A nanobody against a MoaD/ThiS family protein from Planctomycetota

The target is a MoaD/ThiS family protein from Planctomycetota, possibly one domain of a longer chain, and the binder is a nanobody. Residues are numbered sequentially along each chain, not by an antibody scheme.

Target sequence: MKMQDHVKTVLKNDSQPDLGCGTLVVNLFAGLAEVAGTRQIQLDWKSGTAEVLRIQLGQICPSIVKLLSLSAIAIEHEVVDDTMLVCEGAEVNVFPPVSGG

Starting nanobody, the first baseline: QVQLVESGGGSVQAGGSLRLSCVASGDLSNVISFGWFRQAPGKEREGVAALVVSTGEPYYADSVKGRFTVSLDNAKNTVYLQMNSLKPEDTALYYCAALRARRIGEGVLRVTNYWGQGTQVTVSA

Predicted starting complex, target first:
Amino acid sequence: MKMQDHVKTVLKNDSQPDLGCGTLVVNLFAGLAEVAGTRQIQLDWKSGTAEVLRIQLGQICPSIVKLLSLSAIAIEHEVVDDTMLVCEGAEVNVFPPVSGG
Amino acid sequence: QVQLVESGGGSVQAGGSLRLSCVASGDLSNVISFGWFRQAPGKEREGVAALVVSTGEPYYADSVKGRFTVSLDNAKNTVYLQMNSLKPEDTALYYCAALRARRIGEGVLRVTNYWGQGTQVTVSA
């Protein structure tokens, strides 16, 4: 809900929205960050499934596509499957698989 | 600062074909991806196809693989979506999108999404 939508339209430029207002903060961990060359992506986002998000992350960072396909997406401390709806303002953490015993 | 204008939508019988075009203009220097999305009435907007500018790597939703082809003409700054074997469930408003990226801090990338106004595709039985 945006009681100031008219004011924001007049005052905003088209390249710099507030974080949490039509954006998503995506943190890449471990080998994902190393291979991608970035640890955080601030992405314009209204809503979409985790599947769409995974695809867009691969478009943004093509070098991690293979590792990303094996990685877990967590929203608000819970790993989600690709059918989960991801809403604007969420903080997303992406974890590559771990070698485990 | 990026403008996207779609065209090529229309009505077609099931099994038919359409080709959508999206002309991009403005500051395209940091555009990293072009994509096609669609939205049917009462449904969430969904990704259909996309193309990574630097590699040419295409991506497709499972529902359109083998039927749709995305391509880019760099000389004309135009992205195409060739849609074959169309089904009634492909009926939607189709949007072109562009992702533009810039570094805004140590290890931080800002990705801005630009959208066209959409072109309607209607597939009748």
């Amino acid at each position: 809900m945006k009681m100031q939508d008219h004011v924001k339209t007049v005052l905003k430029n088209d390249s710099q929205p507030d974080l949490g207002c039509g954006t998503l903060v995506v943190n890449l961990f471990a080998g994902l960050a190393e291979v991608a060359g970035t640890r955080q992506i601030q992405l314009d986002w209204k809503s979409g499934t985790a599947e769409v998000l995974r695809i867009q992350l691969g478009q943004i960072c093509p070098s991690i596509v293979k590792l990303l396909s094996l990685s877990a997406i967590a929203i608000e401390h819970e790993v989600v499957d690709d059918t989960m709806l991801v809403c604007e303002g969420a903080e997303v953490n992406v974890f590559p698989p771990v070698s485990g015993g | 600062q990026v403008q996207l204008v779609e065209s090529g939508g229309g009505s077609v019988q099931a099994g038919g074909s359409l080709r959508l075009s999206c002309v991009a203009s403005g500051d395209l220097s940091n555009v990293i991806s072009f994509g096609w999305f669609r939205q049917a009435p009462g449904k969430e907007r969904e990704g259909v196809a996309a193309l990574v500018v630097s590699t040419g790597e295409p991506y497709y939703a499972d529902s359109v693989k083998g039927r749709f082809t995305v391509s880019l003409d760099n000389a004309k700054n135009t992205v195409y979506l060739q849609m074959n074997s169309l089904k009634p469930e492909d009926t939607a408003l189709y949007y072109c999108a562009a992702l533009r990226a810039r570094r805004i801090g140590e290890g931080v990338l800002r990705v801005t999404n630009y959208w066209g106004q959409g072109t309607q595709v209607t597939v009748s039985a």

Every structure described here was modelled, and every verdict on tighter, looser or unchanged binding was computed; none of it was measured.

The first variant changed arginine 110 to valine. Arg110 sits in CDR3 of the binder, where its side chain hydrogen-bonded to the backbone of target Gln42, lay against Gln42 and formed a salt bridge with target Asp44. As for arginine 110 to valine on this binder, the variant was predicted to bind the target more loosely, and the baseline stayed as it was. Val110 kept only a slight contact with Gln42. New contacts by binder Leu109 with target Thr38, and by binder Trp115 with target Leu19, did not make up for the change. Valine has no charge to pair with Asp44, which probably accounts for much of the loss.

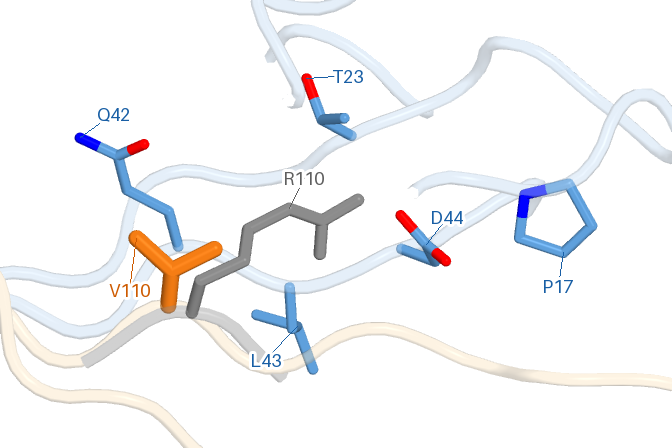
Arginine 110 to valine, with the old side chain in gray, the new one in orange and target residues, including Gln42 and Asp44, in blue. The close-ups each come from a single predicted structure, whose polar contacts are dashed; the text goes by what most predictions agree on, which may be fewer bonds.

The next edit was valine 111 to tryptophan, also in CDR3. Val111 packed against target Ile41, Leu43 and Ile60, while its backbone paired with the backbones of Gln42 and Asp44. According to the prediction, the tryptophan variant bound the target far worse than the baseline, and it was dropped. The model gave no reliable placement for the altered complex, so no new contacts can be described. A likely reason is size: tryptophan is much bulkier than valine, and the space here may not admit it.

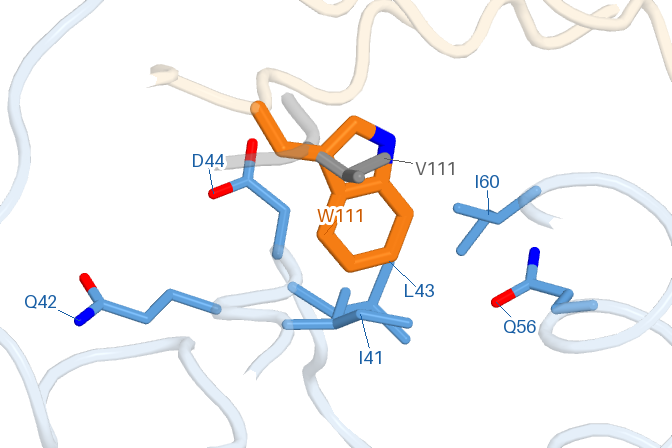
Valine 111 to tryptophan, laid onto the earlier design's pose, with target Ile41, Leu43 and Ile60 among the residues drawn.

Serine 33 to tyrosine came next, in CDR1. Ser33 made a hydrogen bond to target Gln59. With tyrosine in its place, this binder was predicted to grip the target worse, and the baseline was kept. Tyr33 lay against Gln59 but no longer hydrogen-bonded to it. The pose moved, and binder Val52, Tyr59 and Asn113 lost contacts with target Gln59, Ile55 and Asp44 respectively, while a few new contacts formed elsewhere. The larger aromatic ring probably could not settle here without disturbing its neighbors.

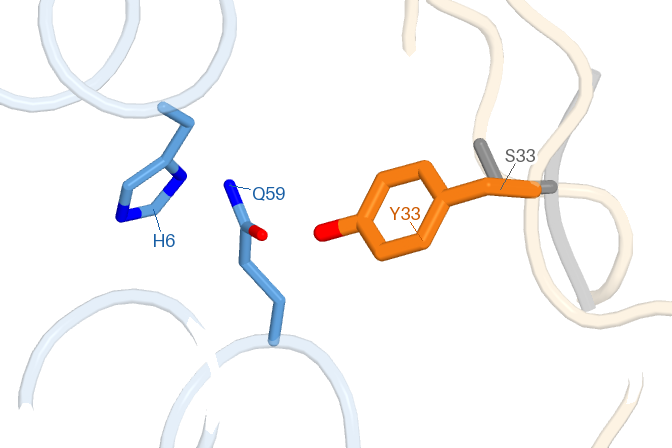
Serine 33 to tyrosine, with the old binder laid onto the new pose and target His6 and Gln59 drawn.

Isoleucine 104 to tyrosine tested a CDR3 residue that only grazed target Gln42. The binding call for this edit against the target was no change, as far as the prediction could tell, so the baseline stood. Tyr104 had no lasting contact with the target, although binder Thr55 now met target Pro62 and binder Leu109 met Thr38. Since the original side chain contributed so little contact, there was probably little to lose.

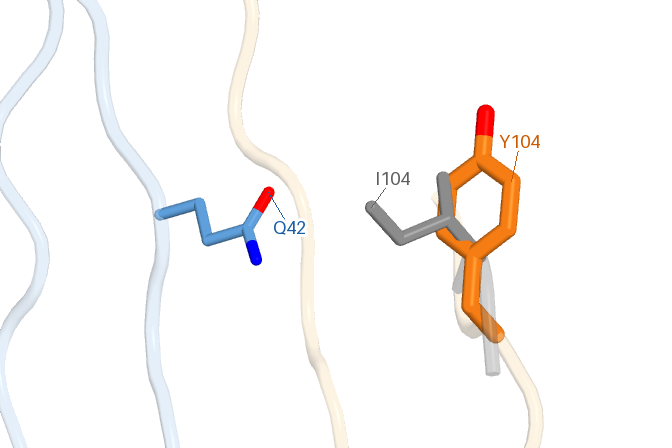
Isoleucine 104 to tyrosine, with target Gln42 drawn.

The same position was then changed from isoleucine 104 to leucine, again starting from a side chain with only a marginal touch on Gln42. On this binder, the leucine variant was predicted to bind the target about as tightly as the baseline, which was retained. Leu104 had the same marginal touch, although the pose shifted. Leucine and isoleucine are alike in size and greasiness, which fits the flat result.

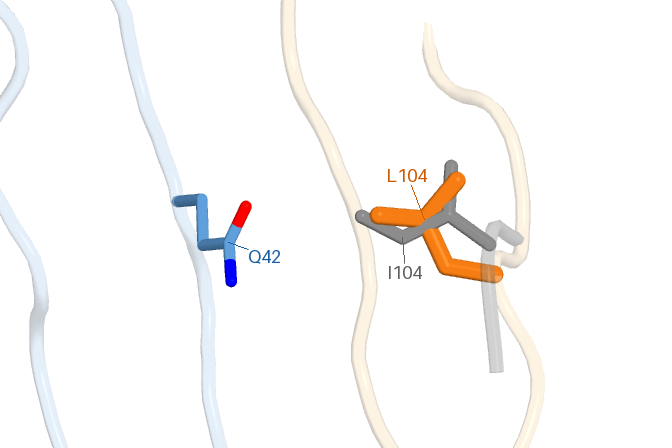
Isoleucine 104 to leucine, with target Gln42 drawn.

Glutamate 57 to threonine altered a CDR2 residue with no lasting contact with the target. According to the prediction, the threonine variant bound the target better than the baseline, and it became the new baseline. Thr57 had no lasting contact either, and the pose shifted. The edit removes a negative charge, but the contacts do not explain the gain.

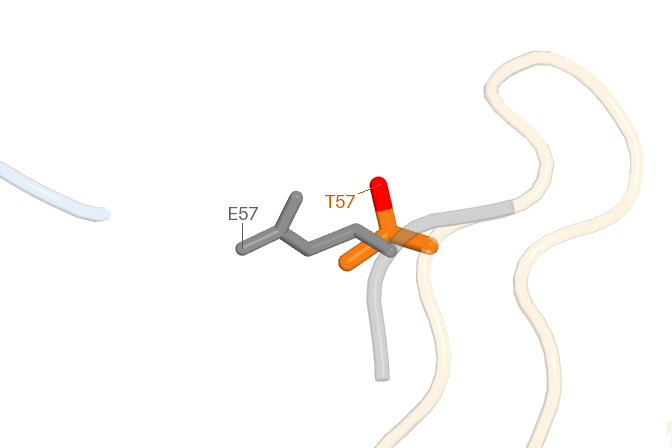
Glutamate 57 to threonine, with no target residue close enough to be drawn.

From the threonine 57 baseline, valine 108 was changed to threonine. Val108 is in CDR3 and packed on target Gln40 and Gln42. With this edit, the binder was predicted to grip the target about the same, and the edit was not carried forward. Thr108 packed on the same two glutamines. Threonine is close to valine in size, so it could plausibly fill the same space, and its added hydroxyl brought no new contact.

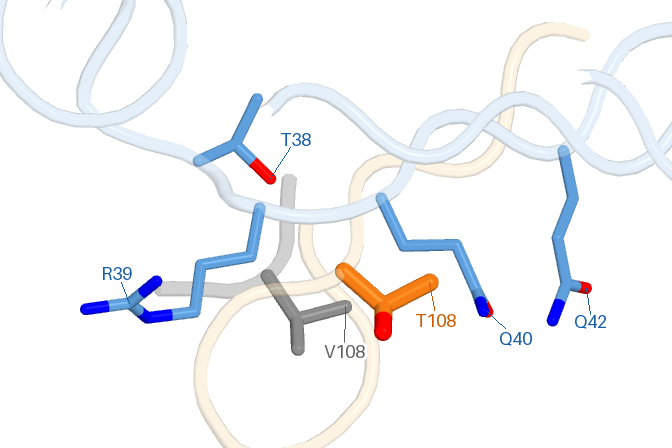
Valine 108 to threonine, with target Gln40 and Gln42 among the residues drawn.

Glutamate 106 to methionine followed, at a CDR3 residue whose backbone hydrogen-bonded to target Arg39. The predicted binding call for this edit against the target was no change, and the baseline remained. Met106 kept that backbone hydrogen bond even as the pose shifted. Because the contact belongs to the backbone, the identity of the side chain probably matters little.

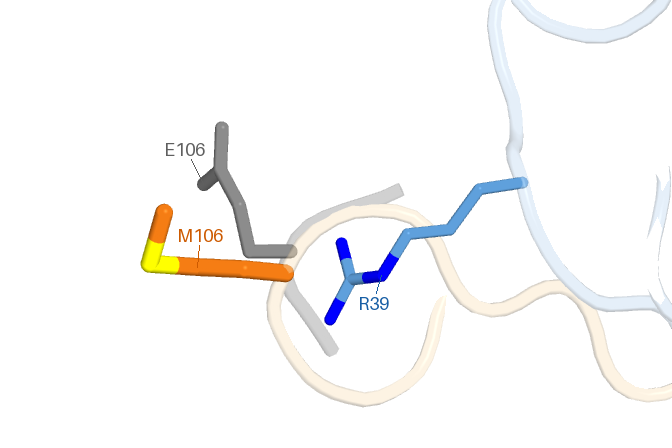
Glutamate 106 to methionine, with the old binder laid onto the new pose and target Arg39 drawn.

Two CDR3 edits were then made together: isoleucine 104 to phenylalanine and leucine 109 to glycine. Ile104 only brushed Gln42, whereas the backbone of Leu109 paired with the backbones of target Gln40 and Gln42. As for this pair of edits on the binder, the variant was predicted to bind the target far more loosely, and neither was kept. No dependable pose was obtained, so the new contacts are unknown. Tyrosine and leucine had been tolerated at 104, which turns suspicion toward glycine, a residue with no side chain and a more flexible backbone. Neither edit was tested alone, however, so the blame cannot be assigned.

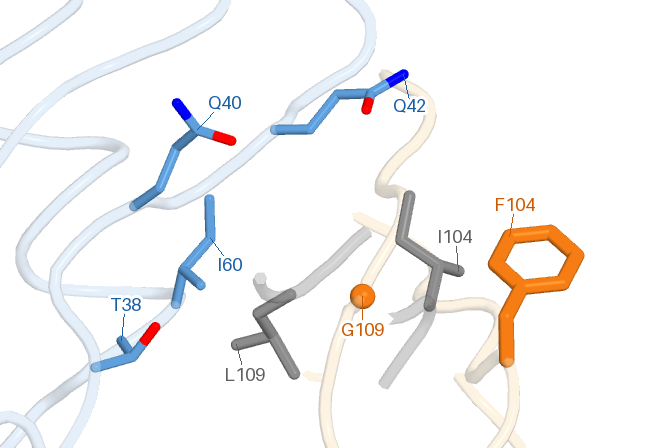
Isoleucine 104 to phenylalanine and leucine 109 to glycine, with target Gln40 and Gln42 among the residues drawn.

Tyrosine 59 to aspartate changed a CDR2 residue that packed on target Ile55 and Gln59. According to the prediction, the aspartate variant bound the target far worse than the baseline, which was left in place. Asp59 instead met target Lys2 and Met3, with a side-chain hydrogen bond to the backbone of Met3. Its contacts with Ile55 and Gln59 were gone, as was the packing of binder Val52 on Gln59. A small, charged side chain is a poor substitute for a broad aromatic one beside a greasy isoleucine, which probably explains much of the drop.

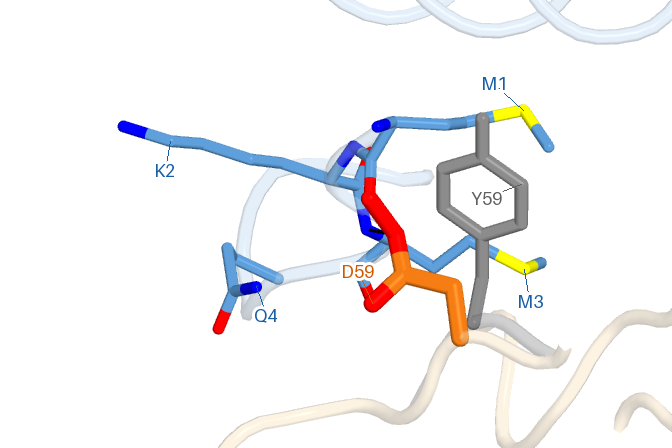
Tyrosine 59 to aspartate, with the old binder laid onto the new pose and target Lys2 and Met3 among the residues drawn.

Leucine 99 to methionine was made near the start of CDR3, where Leu99 packed on target Gln56. With methionine there, this binder was predicted to grip the target better, and the edit joined threonine 57 in the baseline. Met99 packed on target Gln59 and Ile60. Its long, flexible, nonpolar side chain may suit this mixed patch better than leucine did.

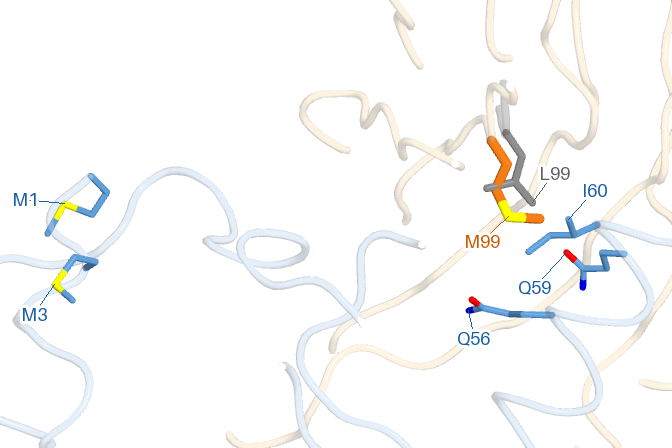
Leucine 99 to methionine, with target Gln56, Gln59 and Ile60 among the residues drawn.

The next variant joined arginine 110 to phenylalanine with valine 111 to isoleucine. Arg110 held Gln42 and the salt bridge to Asp44; Val111 packed on Leu43 and Ile60 and paired through its backbone with Gln42 and Asp44. The predicted binding call for this pair against the target was a large loss, and the baseline was unchanged. Phe110 packed on Gln42 but lacked the salt bridge. Ile111 still packed on Leu43 and Ile60, but its backbone pairing with Asp44 was lost. The missing charge at 110 is a plausible contributor, in keeping with the valine variant there, but this pair does not separate the two effects.

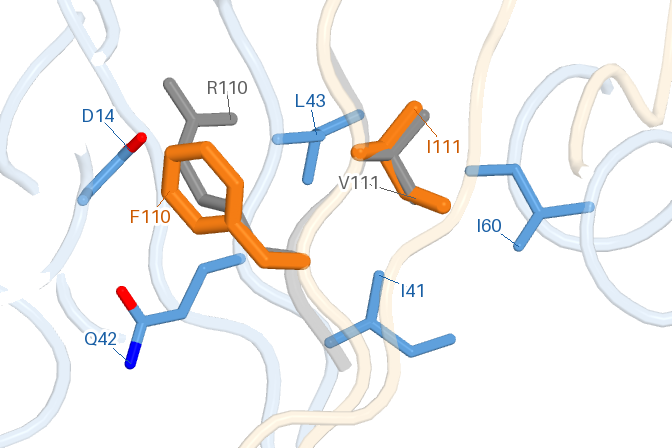
Arginine 110 to phenylalanine and valine 111 to isoleucine, with the old binder laid onto the new pose and target Gln42, Leu43 and Ile60 among the residues drawn.

Valine 108 to threonine was tried again, now beside methionine 99. Val108 still packed on Gln40 and Gln42. On this binder too, the threonine variant was predicted to bind the target much as the baseline did, and valine stayed. Thr108 kept both contacts, though the backbone hydrogen bond from binder Glu106 to target Arg39 disappeared. The similar size of the two side chains again fits the result.

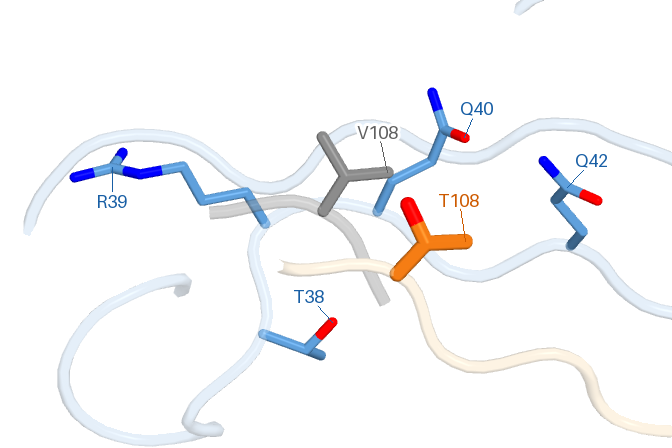
Valine 108 to threonine in the methionine 99 background, with target Arg39, Gln40 and Gln42 among the residues drawn.

Another pair followed: isoleucine 32 to valine in CDR1 and asparagine 113 to arginine in CDR3. Ile32 packed on target Ile60; Asn113 packed on Asp44, and its backbone hydrogen-bonded to that residue. According to the prediction, the double variant bound the target better than the baseline, and both edits were carried forward. Val32 still packed on Ile60. Arg113 kept the contacts of Asn113 and added side-chain hydrogen bonds to the backbone of Asp44 and to Gln56. The longer, positively charged side chain may have helped beside an acidic residue, but the two edits were never separated.

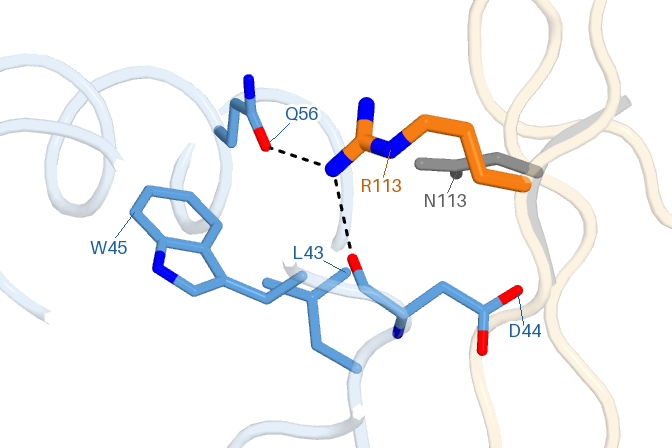
Asparagine 113 to arginine, from the variant that also carried isoleucine 32 to valine, with target Asp44 and Gln56 among the residues drawn.

Alanine 50 to lysine placed a long, charged side chain in CDR2, where Ala50 made only a slight contact with Gln59. With lysine there, this binder was predicted to grip the target far worse, and the baseline was kept. Lys50 gained a hydrogen bond to Gln59, but Ser33 lost its own bond to that residue, and Tyr59 lost its packing on Ile55 and Gln59. The bulkier side chain probably displaced these neighbors.

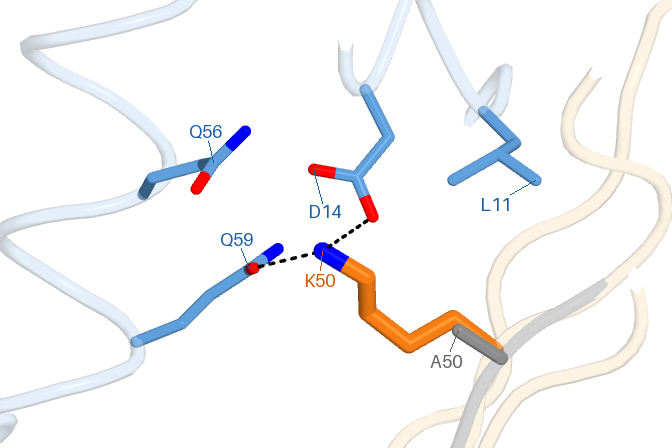
Alanine 50 to lysine, with the old binder laid onto the new pose and target Gln56 and Gln59 among the residues drawn.

Leucine 109 to isoleucine revisited the CDR3 residue that now packed on target Thr38 and Ile41 while pairing through its backbone with Gln40 and Gln42. The predicted binding call for this edit against the target was no change, so leucine stayed. Ile109 reproduced all of these contacts despite a shift in pose, as might be expected from a side chain of equal size and similar greasiness.

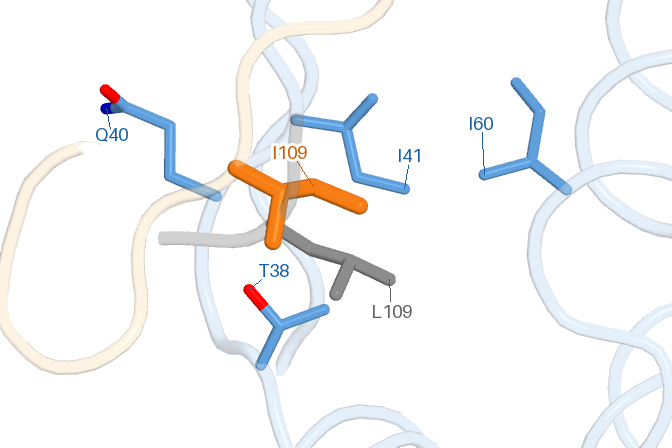
Leucine 109 to isoleucine, with target Thr38, Gln40 and Ile41 among the residues drawn.

The best design overall was therefore the baseline carrying valine 32, threonine 57, methionine 99 and arginine 113. It was predicted to bind far better than the starting nanobody.

Final nanobody: QVQLVESGGGSVQAGGSLRLSCVASGDLSNVVSFGWFRQAPGKEREGVAALVVSTGTPYYADSVKGRFTVSLDNAKNTVYLQMNSLKPEDTALYYCAAMRARRIGEGVLRVTRYWGQGTQVTVSA

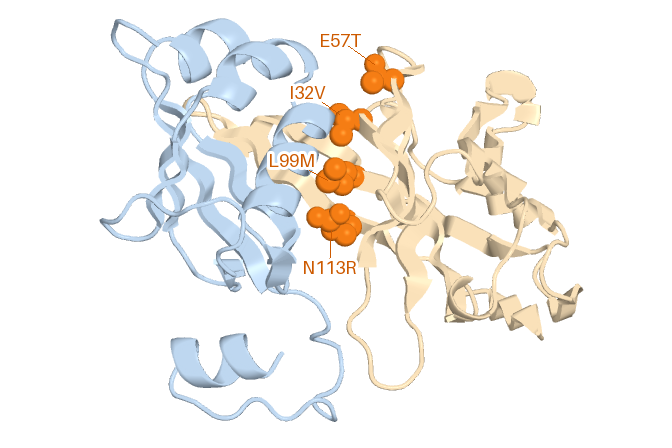
The whole final complex, with the target in pale blue, the binder in pale orange and the side chains that differ from the start as orange spheres.

Taken together, the predictions favor a binder whose CDR3 runs along target residues 37 to 44 through backbone hydrogen bonds, while its side chains address what lies alongside. Position 110 favors arginine, which can pair with Asp44; both variants without that charge fared worse, though one carried a second edit. Position 111 favors compact valine over tryptophan, while isoleucine remains unresolved. At 109, leucine and isoleucine serve equally, and glycine is a risk not tested alone. At 113, arginine looks promising beside Asp44 and Gln56, with its share of the credit unsettled.

Around target Ile55, Gln59 and Ile60, the predictions favor tyrosine at 59, methionine at 99, and small residues at 33 and 50: serine, which hydrogen-bonds to Gln59, and alanine, which leaves its neighbors room. A small greasy residue at 32 meets Ile60. Positions 104, 106 and 108 tolerated the single changes tried, so they offer freedom to adjust other properties. Threonine at 57 is favored without a clear reason. The main things to avoid are bulk at 33, 50 or 111, a negative charge at 59, and loss of the positive charge at 110.